# Designing a minibinder around an exposed phenylalanine

A phenylalanine projects from a helix of the target, a bacterial XRE family transcriptional regulator, with valines beside it and lysines and arginines around the rim. The binder covering this patch is a helical protein of 77 residues.

Target sequence: MVNERTKVNYKPLWKILIDRDMSKAQIREEASIARSTVFKMVNNEYVAMDVLVRICMAFGCGMDDIVEIERQ

Starting binder: SETEDEAEDRLFDLVEQQPELAKRLQRAVLRVVRQPGLSQAGKIAEARKIARKLGVDPKIGVAHLKILQDIVAEENQ

Every structure here is computed, and every statement about binding is a prediction drawn from the modelled interface, not a measurement.

Binder helices 1 and 4 initially enclose that phenylalanine, the target's Phe39, while their acidic residues meet the target's Lys24, Arg28 and Arg35. Each step mutates the template, meaning the best binder so far.

## Step 1: D5S, E8T, F12N

In helix 1, Asp5 pairs with the target's Arg28, Glu8 with its Arg28 and Arg35, and Phe12 lies across its Lys24, Val38, Phe39 and Val42. Predicted binding is essentially unchanged, and the template stays.

Ser5 hydrogen-bonds to target Arg28, Thr8 touches target Arg35, and Asn12 reaches only target Lys24 and Val42. The binder's Asp9 trades its hydrogen bonds for a salt bridge to Arg28, which may help offset the lost ring.

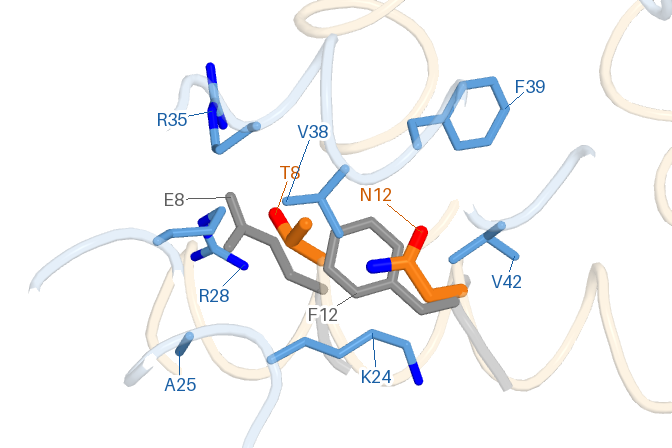
F12N and E8T near target Arg28, Arg35 and Phe39, with old side chains gray, new ones orange and target residues blue. Only one of the repeated predictions is pictured each time, with dashes for its possible hydrogen bonds; the description keeps to bonds found in a majority of the models.

## Step 2: E8K, D9E, F12Q, I67L

Between the binder's Glu8 and Phe12, Asp9 hydrogen-bonds to the target's Ser23 and the backbone of its Lys24 and Ala25. Ile67, in helix 4, rests on target Arg35 and Phe39. Together these mutations are predicted to weaken binding greatly.

No reliable pose emerges. A lysine facing the target's arginines could be repelled, though its effect cannot be separated from the others.

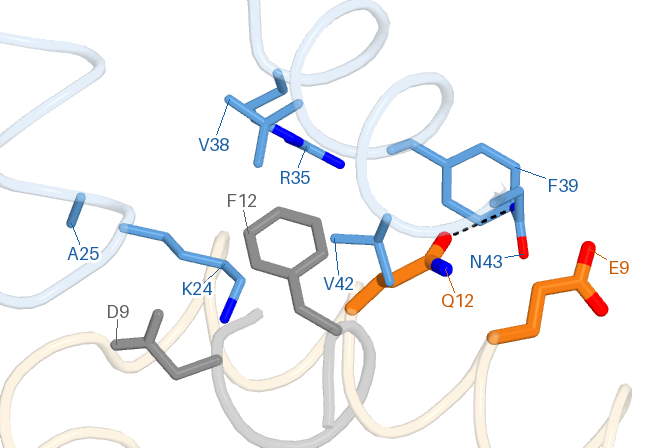
F12Q and D9E with target Lys24, Ala25, Phe39 and Val42.

## Step 3: L11Y, Q26H, I71T

Leu11, Gln26 and Ile71 converge on the target's Phe39 from helices 1, 2 and 4. Gln26 also hydrogen-bonds to the backbone of target Met1. Binding is predicted to weaken sharply.

The binder can no longer be placed with confidence. Perhaps exchanging aliphatic side chains for more polar ones of different size spoils the enclosure around the ring.

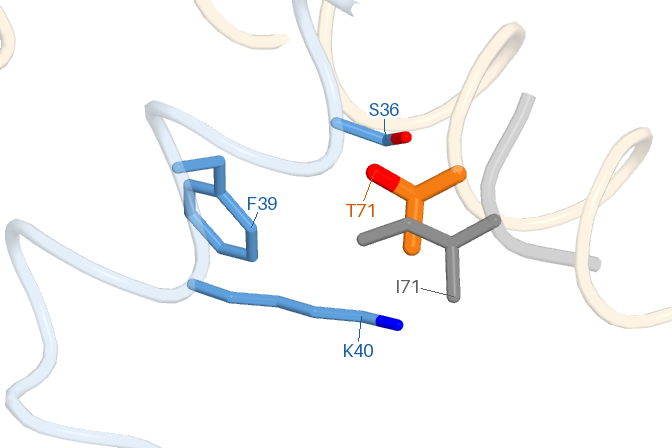
I71T beside target Ser36, Phe39 and Lys40.

## Step 4: D13E, V15I, K66G

Val15, in helix 1, touches the target's Phe39, Val42 and Asn43, while Asp13 and Lys66 only graze its Lys24 and Arg35, respectively. The combination is predicted to strengthen binding and becomes the template.

Ile15 lies against target Phe39 and Val42, Gly66 hydrogen-bonds through its backbone to target Arg35, and Glu13 makes no lasting contact. The binder's Leu68 now meets Phe39 as Gln26 recedes. A fuller hydrophobic fit and less positive charge near Arg35 are both plausible contributors.

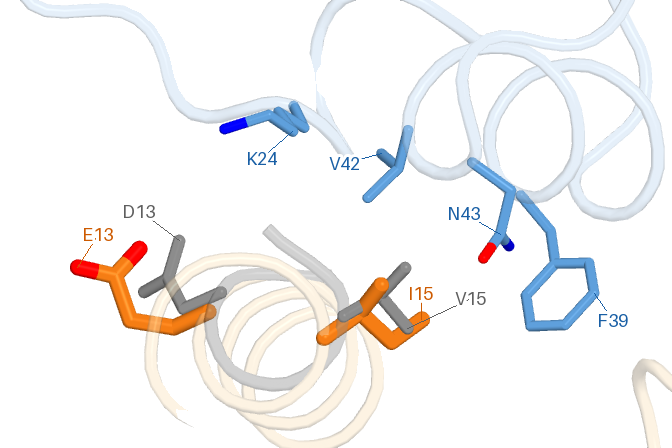
V15I and D13E with target Lys24, Phe39, Val42 and Asn43.

## Step 5: H64F

His64, in helix 4, leans on the target's Phe39. The mutation leaves predicted binding about level and is not kept.

Phe64 touches the same ring, but the binder's Leu68 loses it, so one contact may simply replace another.

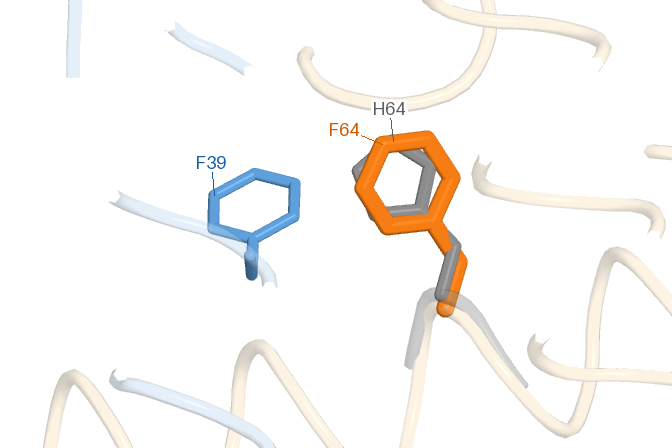
H64F next to target Phe39.

## Step 6: D9W

Asp9 hydrogen-bonds to the target's Ser23 and the backbone just beyond, where a target helix begins. Tryptophan here is predicted to weaken binding severely.

Trp9 merely rests against Ser23. A small carboxylate suits the exposed amides at the start of a helix, and the bulky indole probably neither fits there nor replaces those bonds.

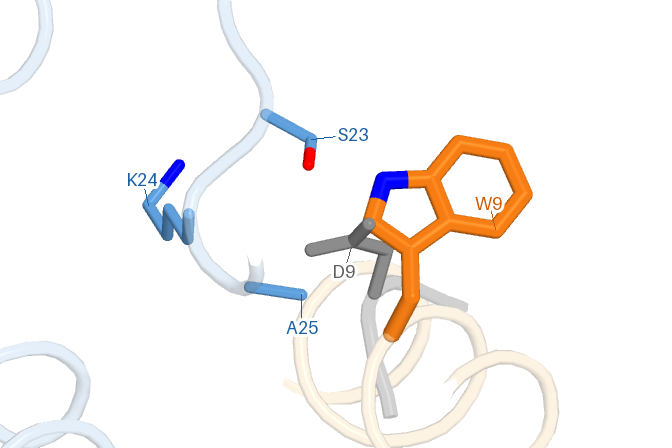
D9W beside target Ser23, Lys24 and Ala25.

## Step 7: D9N, F12D, I67V

Asp9 holds the start of that target helix, Phe12 covers the hydrophobic patch, and Ile67 contacts target Arg35 and Phe39. A large weakening of binding is predicted.

There is no dependable pose to inspect. Burying an aspartate against the patch is a likely cost, although all three mutations could contribute.

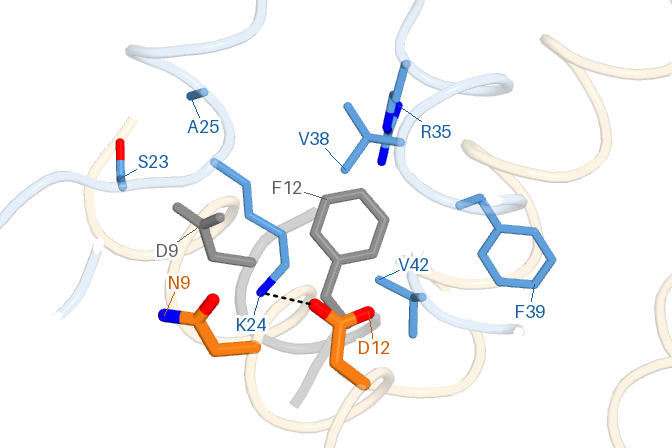
F12D and D9N with target Ser23, Lys24, Val38 and Phe39.

## Step 8: D5I, E16W, I67L

Asp5 and Glu16, in helix 1, form salt bridges to the target's Arg28 and Lys24, respectively, and Ile67 sits against its Arg35 and Phe39. This set is predicted to weaken binding substantially.

Leu67 preserves the old contacts, but Ile5 only brushes target Ala25 and Trp16 turns to target Lys11 and Trp14. The lost charge pairing seems the likeliest cause, though the leucine's different shape may also matter.

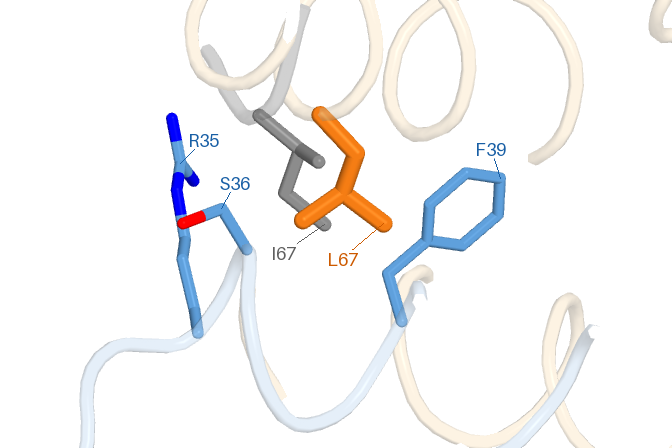
I67L near target Arg35, Ser36 and Phe39.

## Step 9: D70E

Asp70, in helix 4, makes a salt bridge with the target's Arg35. Lengthening it by a methylene is predicted to weaken binding, so aspartate stays.

Glu70 keeps the bridge and lies along the arginine, but the backbone hydrogen bond from the binder's Gly66 disappears. The longer acid may hold Arg35 in a less favorable position.

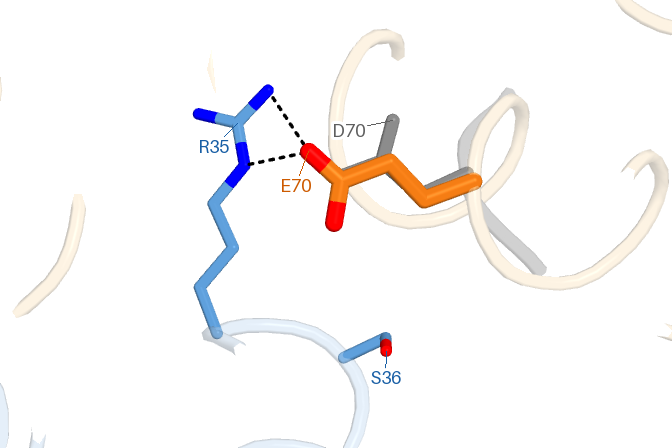
D70E with target Arg35 and Ser36.

## Step 10: F12D, H64D, E74Y

Phe12 and His64 both touch the target's Phe39, and Glu74, late in helix 4, hydrogen-bonds to its Ser36. The mutations are predicted to weaken binding drastically.

The model settles on no trustworthy arrangement. Carboxylates are costly to strip of water, so placing them around a nonpolar ring is a reasonable suspect.

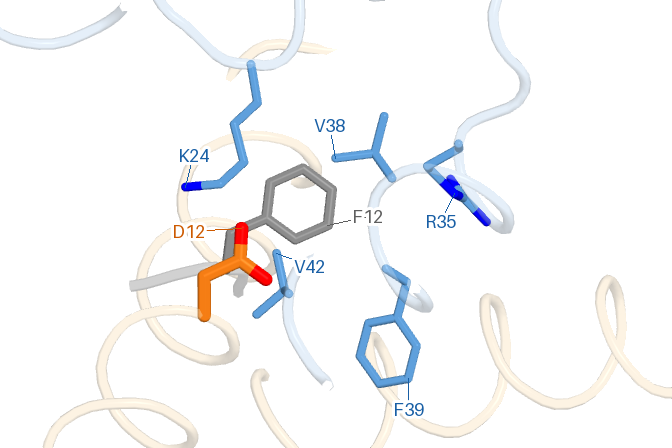
F12D among target Lys24, Val38, Phe39 and Val42.

## Step 11: I15T

Ile15 spans the target's Phe39 and Val42. With threonine in its place, binding is predicted to weaken.

Thr15 retains only Val42, and the binder's Leu68 also comes off Phe39. This smaller, more polar side chain apparently leaves the ring less well covered.

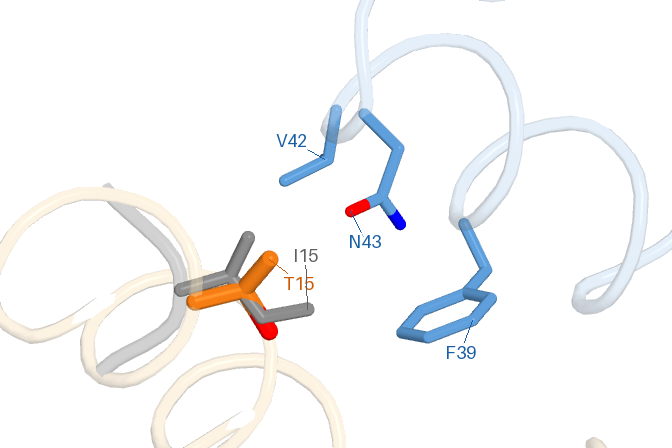
I15T beside target Phe39, Val42 and Asn43.

## Step 12: D5A, F12Q, Q26N

Asp5 pairs with the target's Arg28, Phe12 lies over its hydrophobic patch, and Gln26 just skims its Phe39. Here the prediction is for much weaker binding.

Ala5 loses contact, Gln12 reaches only target Val42, and Asn26 stays marginal. The binder's Asp9 also loses its hydrogen bonds, and new contacts with target Asn43 and Lys40 seem not to compensate. Unlike in step 1, no replacement bond to Arg28 forms, which may explain the difference.

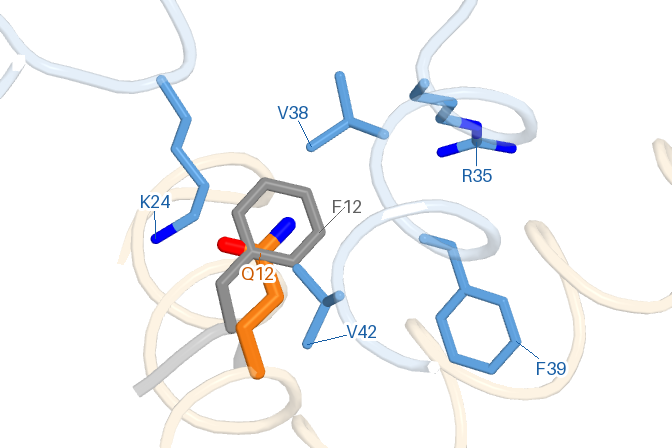
F12Q with target Lys24, Val38, Phe39 and Val42.

## Step 13: I15V, Q26V, L68E

Ile15 and Leu68 press on the target's Phe39, with Gln26 at the fringe. Changing all three is predicted to weaken binding by a wide margin.

Val15 holds only target Val42, while Val26 and Glu68 scarcely reach Phe39. The likely trouble is lost hydrophobic cover, together with a new charge near the ring.

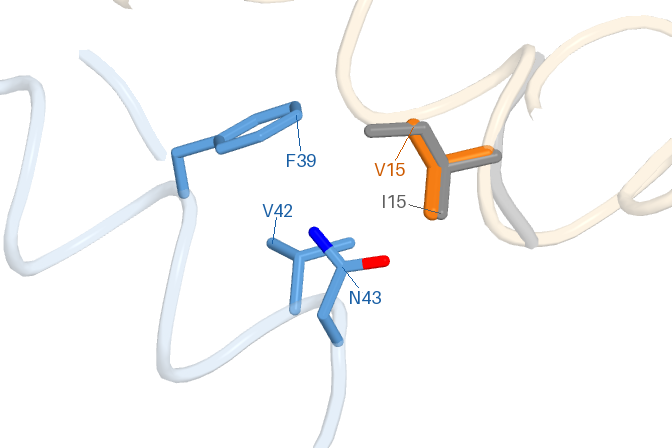
I15V near target Phe39, Val42 and Asn43.

## Step 14: E8F

Glu8 forms salt bridges with the target's Arg28 and Arg35. Phenylalanine is predicted to strengthen binding, and this variant becomes the template.

Phe8 lies against Arg35, which now pairs with the binder's Glu4 and Asp5. In exchange, binder Asp5 releases Arg28, Gly66 loses its hydrogen bond, and Leu68 leaves target Phe39. Arginine offers a flat face and an aliphatic stem, so nonpolar packing may pay when nearby acids satisfy its charge.

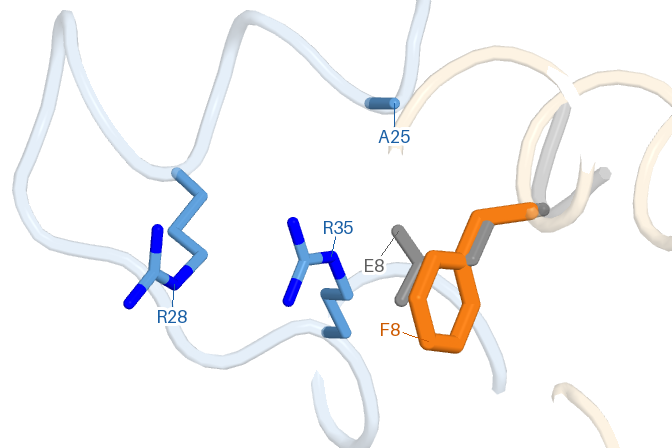
E8F with target Ala25, Arg28 and Arg35.

## Step 15: A7V, F8I, R27E, I44K

Phe8 rests on the target's Arg35, whereas Ala7, Arg27 and Ile44, in helices 1, 2 and 3, have no stable contact with the target. The four mutations are predicted to strengthen binding further, and all enter the template.

Ile8 only grazes target Arg28 and Arg35, and the other three remain off the interface. Binder Asp5 returns from Arg35 to Arg28, Gly66 and Leu68 regain their contacts, and Asp9 keeps only its hydrogen bond to target Ala25. The binder may be seated slightly better, but the contacts do not clearly explain the gain.

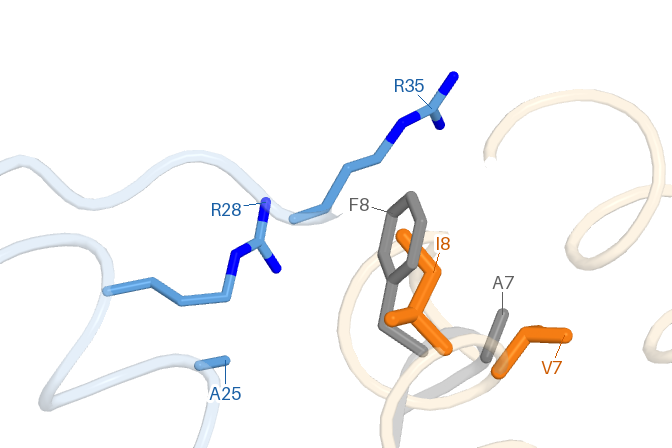
F8I and A7V near target Ala25, Arg28 and Arg35.

## Step 16: D9P, L68G, E74K

Asp9 bonds to the backbone of the target's Ala25, Leu68 touches its Phe39, and Glu74 engages its Ser36 and Lys40. Binding is predicted to weaken greatly.

No convincing pose is found. Proline and glycine both tend to destabilize helices, and Lys74 would face a like charge, so any of these could be responsible.

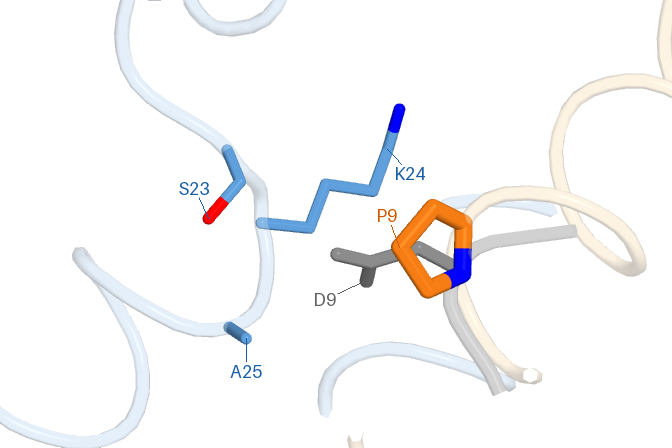
D9P, laid onto the template's pose, with target Ser23, Lys24 and Ala25.

## Step 17: K53R

Lys53, in helix 3, makes no persistent contact with the target. Predicted binding hardly moves, and the template is retained.

Arg53 likewise stays clear of the target, so keeping the same charge there probably matters little.

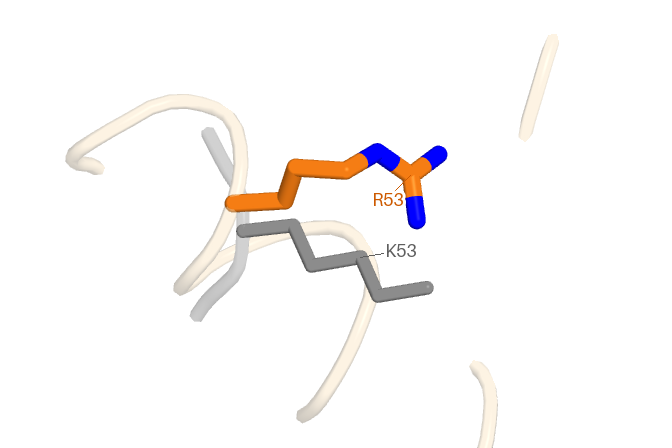
K53R, with no target residue close enough to be drawn.

## The final design and what the target favors

The best design comes from step 15: SETEDEVIDRLFELIEQQPELAKRLQEAVLRVVRQPGLSQAGKKAEARKIARKLGVDPKIGVAHLGILQDIVAEENQ

It differs from the start by A7V, E8I, D13E, V15I, R27E, I44K and K66G. Its interface is modelled with confidence, and it is predicted to bind far more strongly than the starting binder.

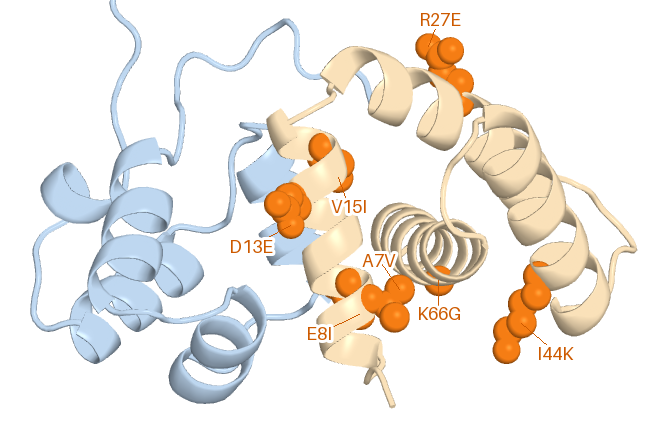
The final complex, with the target pale blue, the binder pale orange and side chains that differ from the start as orange spheres.

The predictions favor a largely hydrophobic collar around the target's Phe39, built from binder Phe12, Ile15, His64, Ile67, Leu68 and Ile71. Position 15 prefers isoleucine to threonine, while 64 accepts histidine or phenylalanine. Phenylalanine is the safest choice at 12, although asparagine is tolerated in one combination.

Around the collar, they favor acids facing the basic rim: binder Glu4 and Asp70 for target Arg35, Asp5 for target Arg28, Glu16 for target Lys24, and Glu74 for target Lys40. The short aspartate suits position 70, leaving Arg35 within reach of the binder's Gly66 backbone, and also suits position 9, at the start of a target helix. Position 8 can be nonpolar when neighboring acids pair with the arginines.

The models argue against bulk at position 9 and, on the evidence of combined mutations, against charges inside the collar, lysines facing the basic rim, and proline or glycine in place of side chains that hold the target.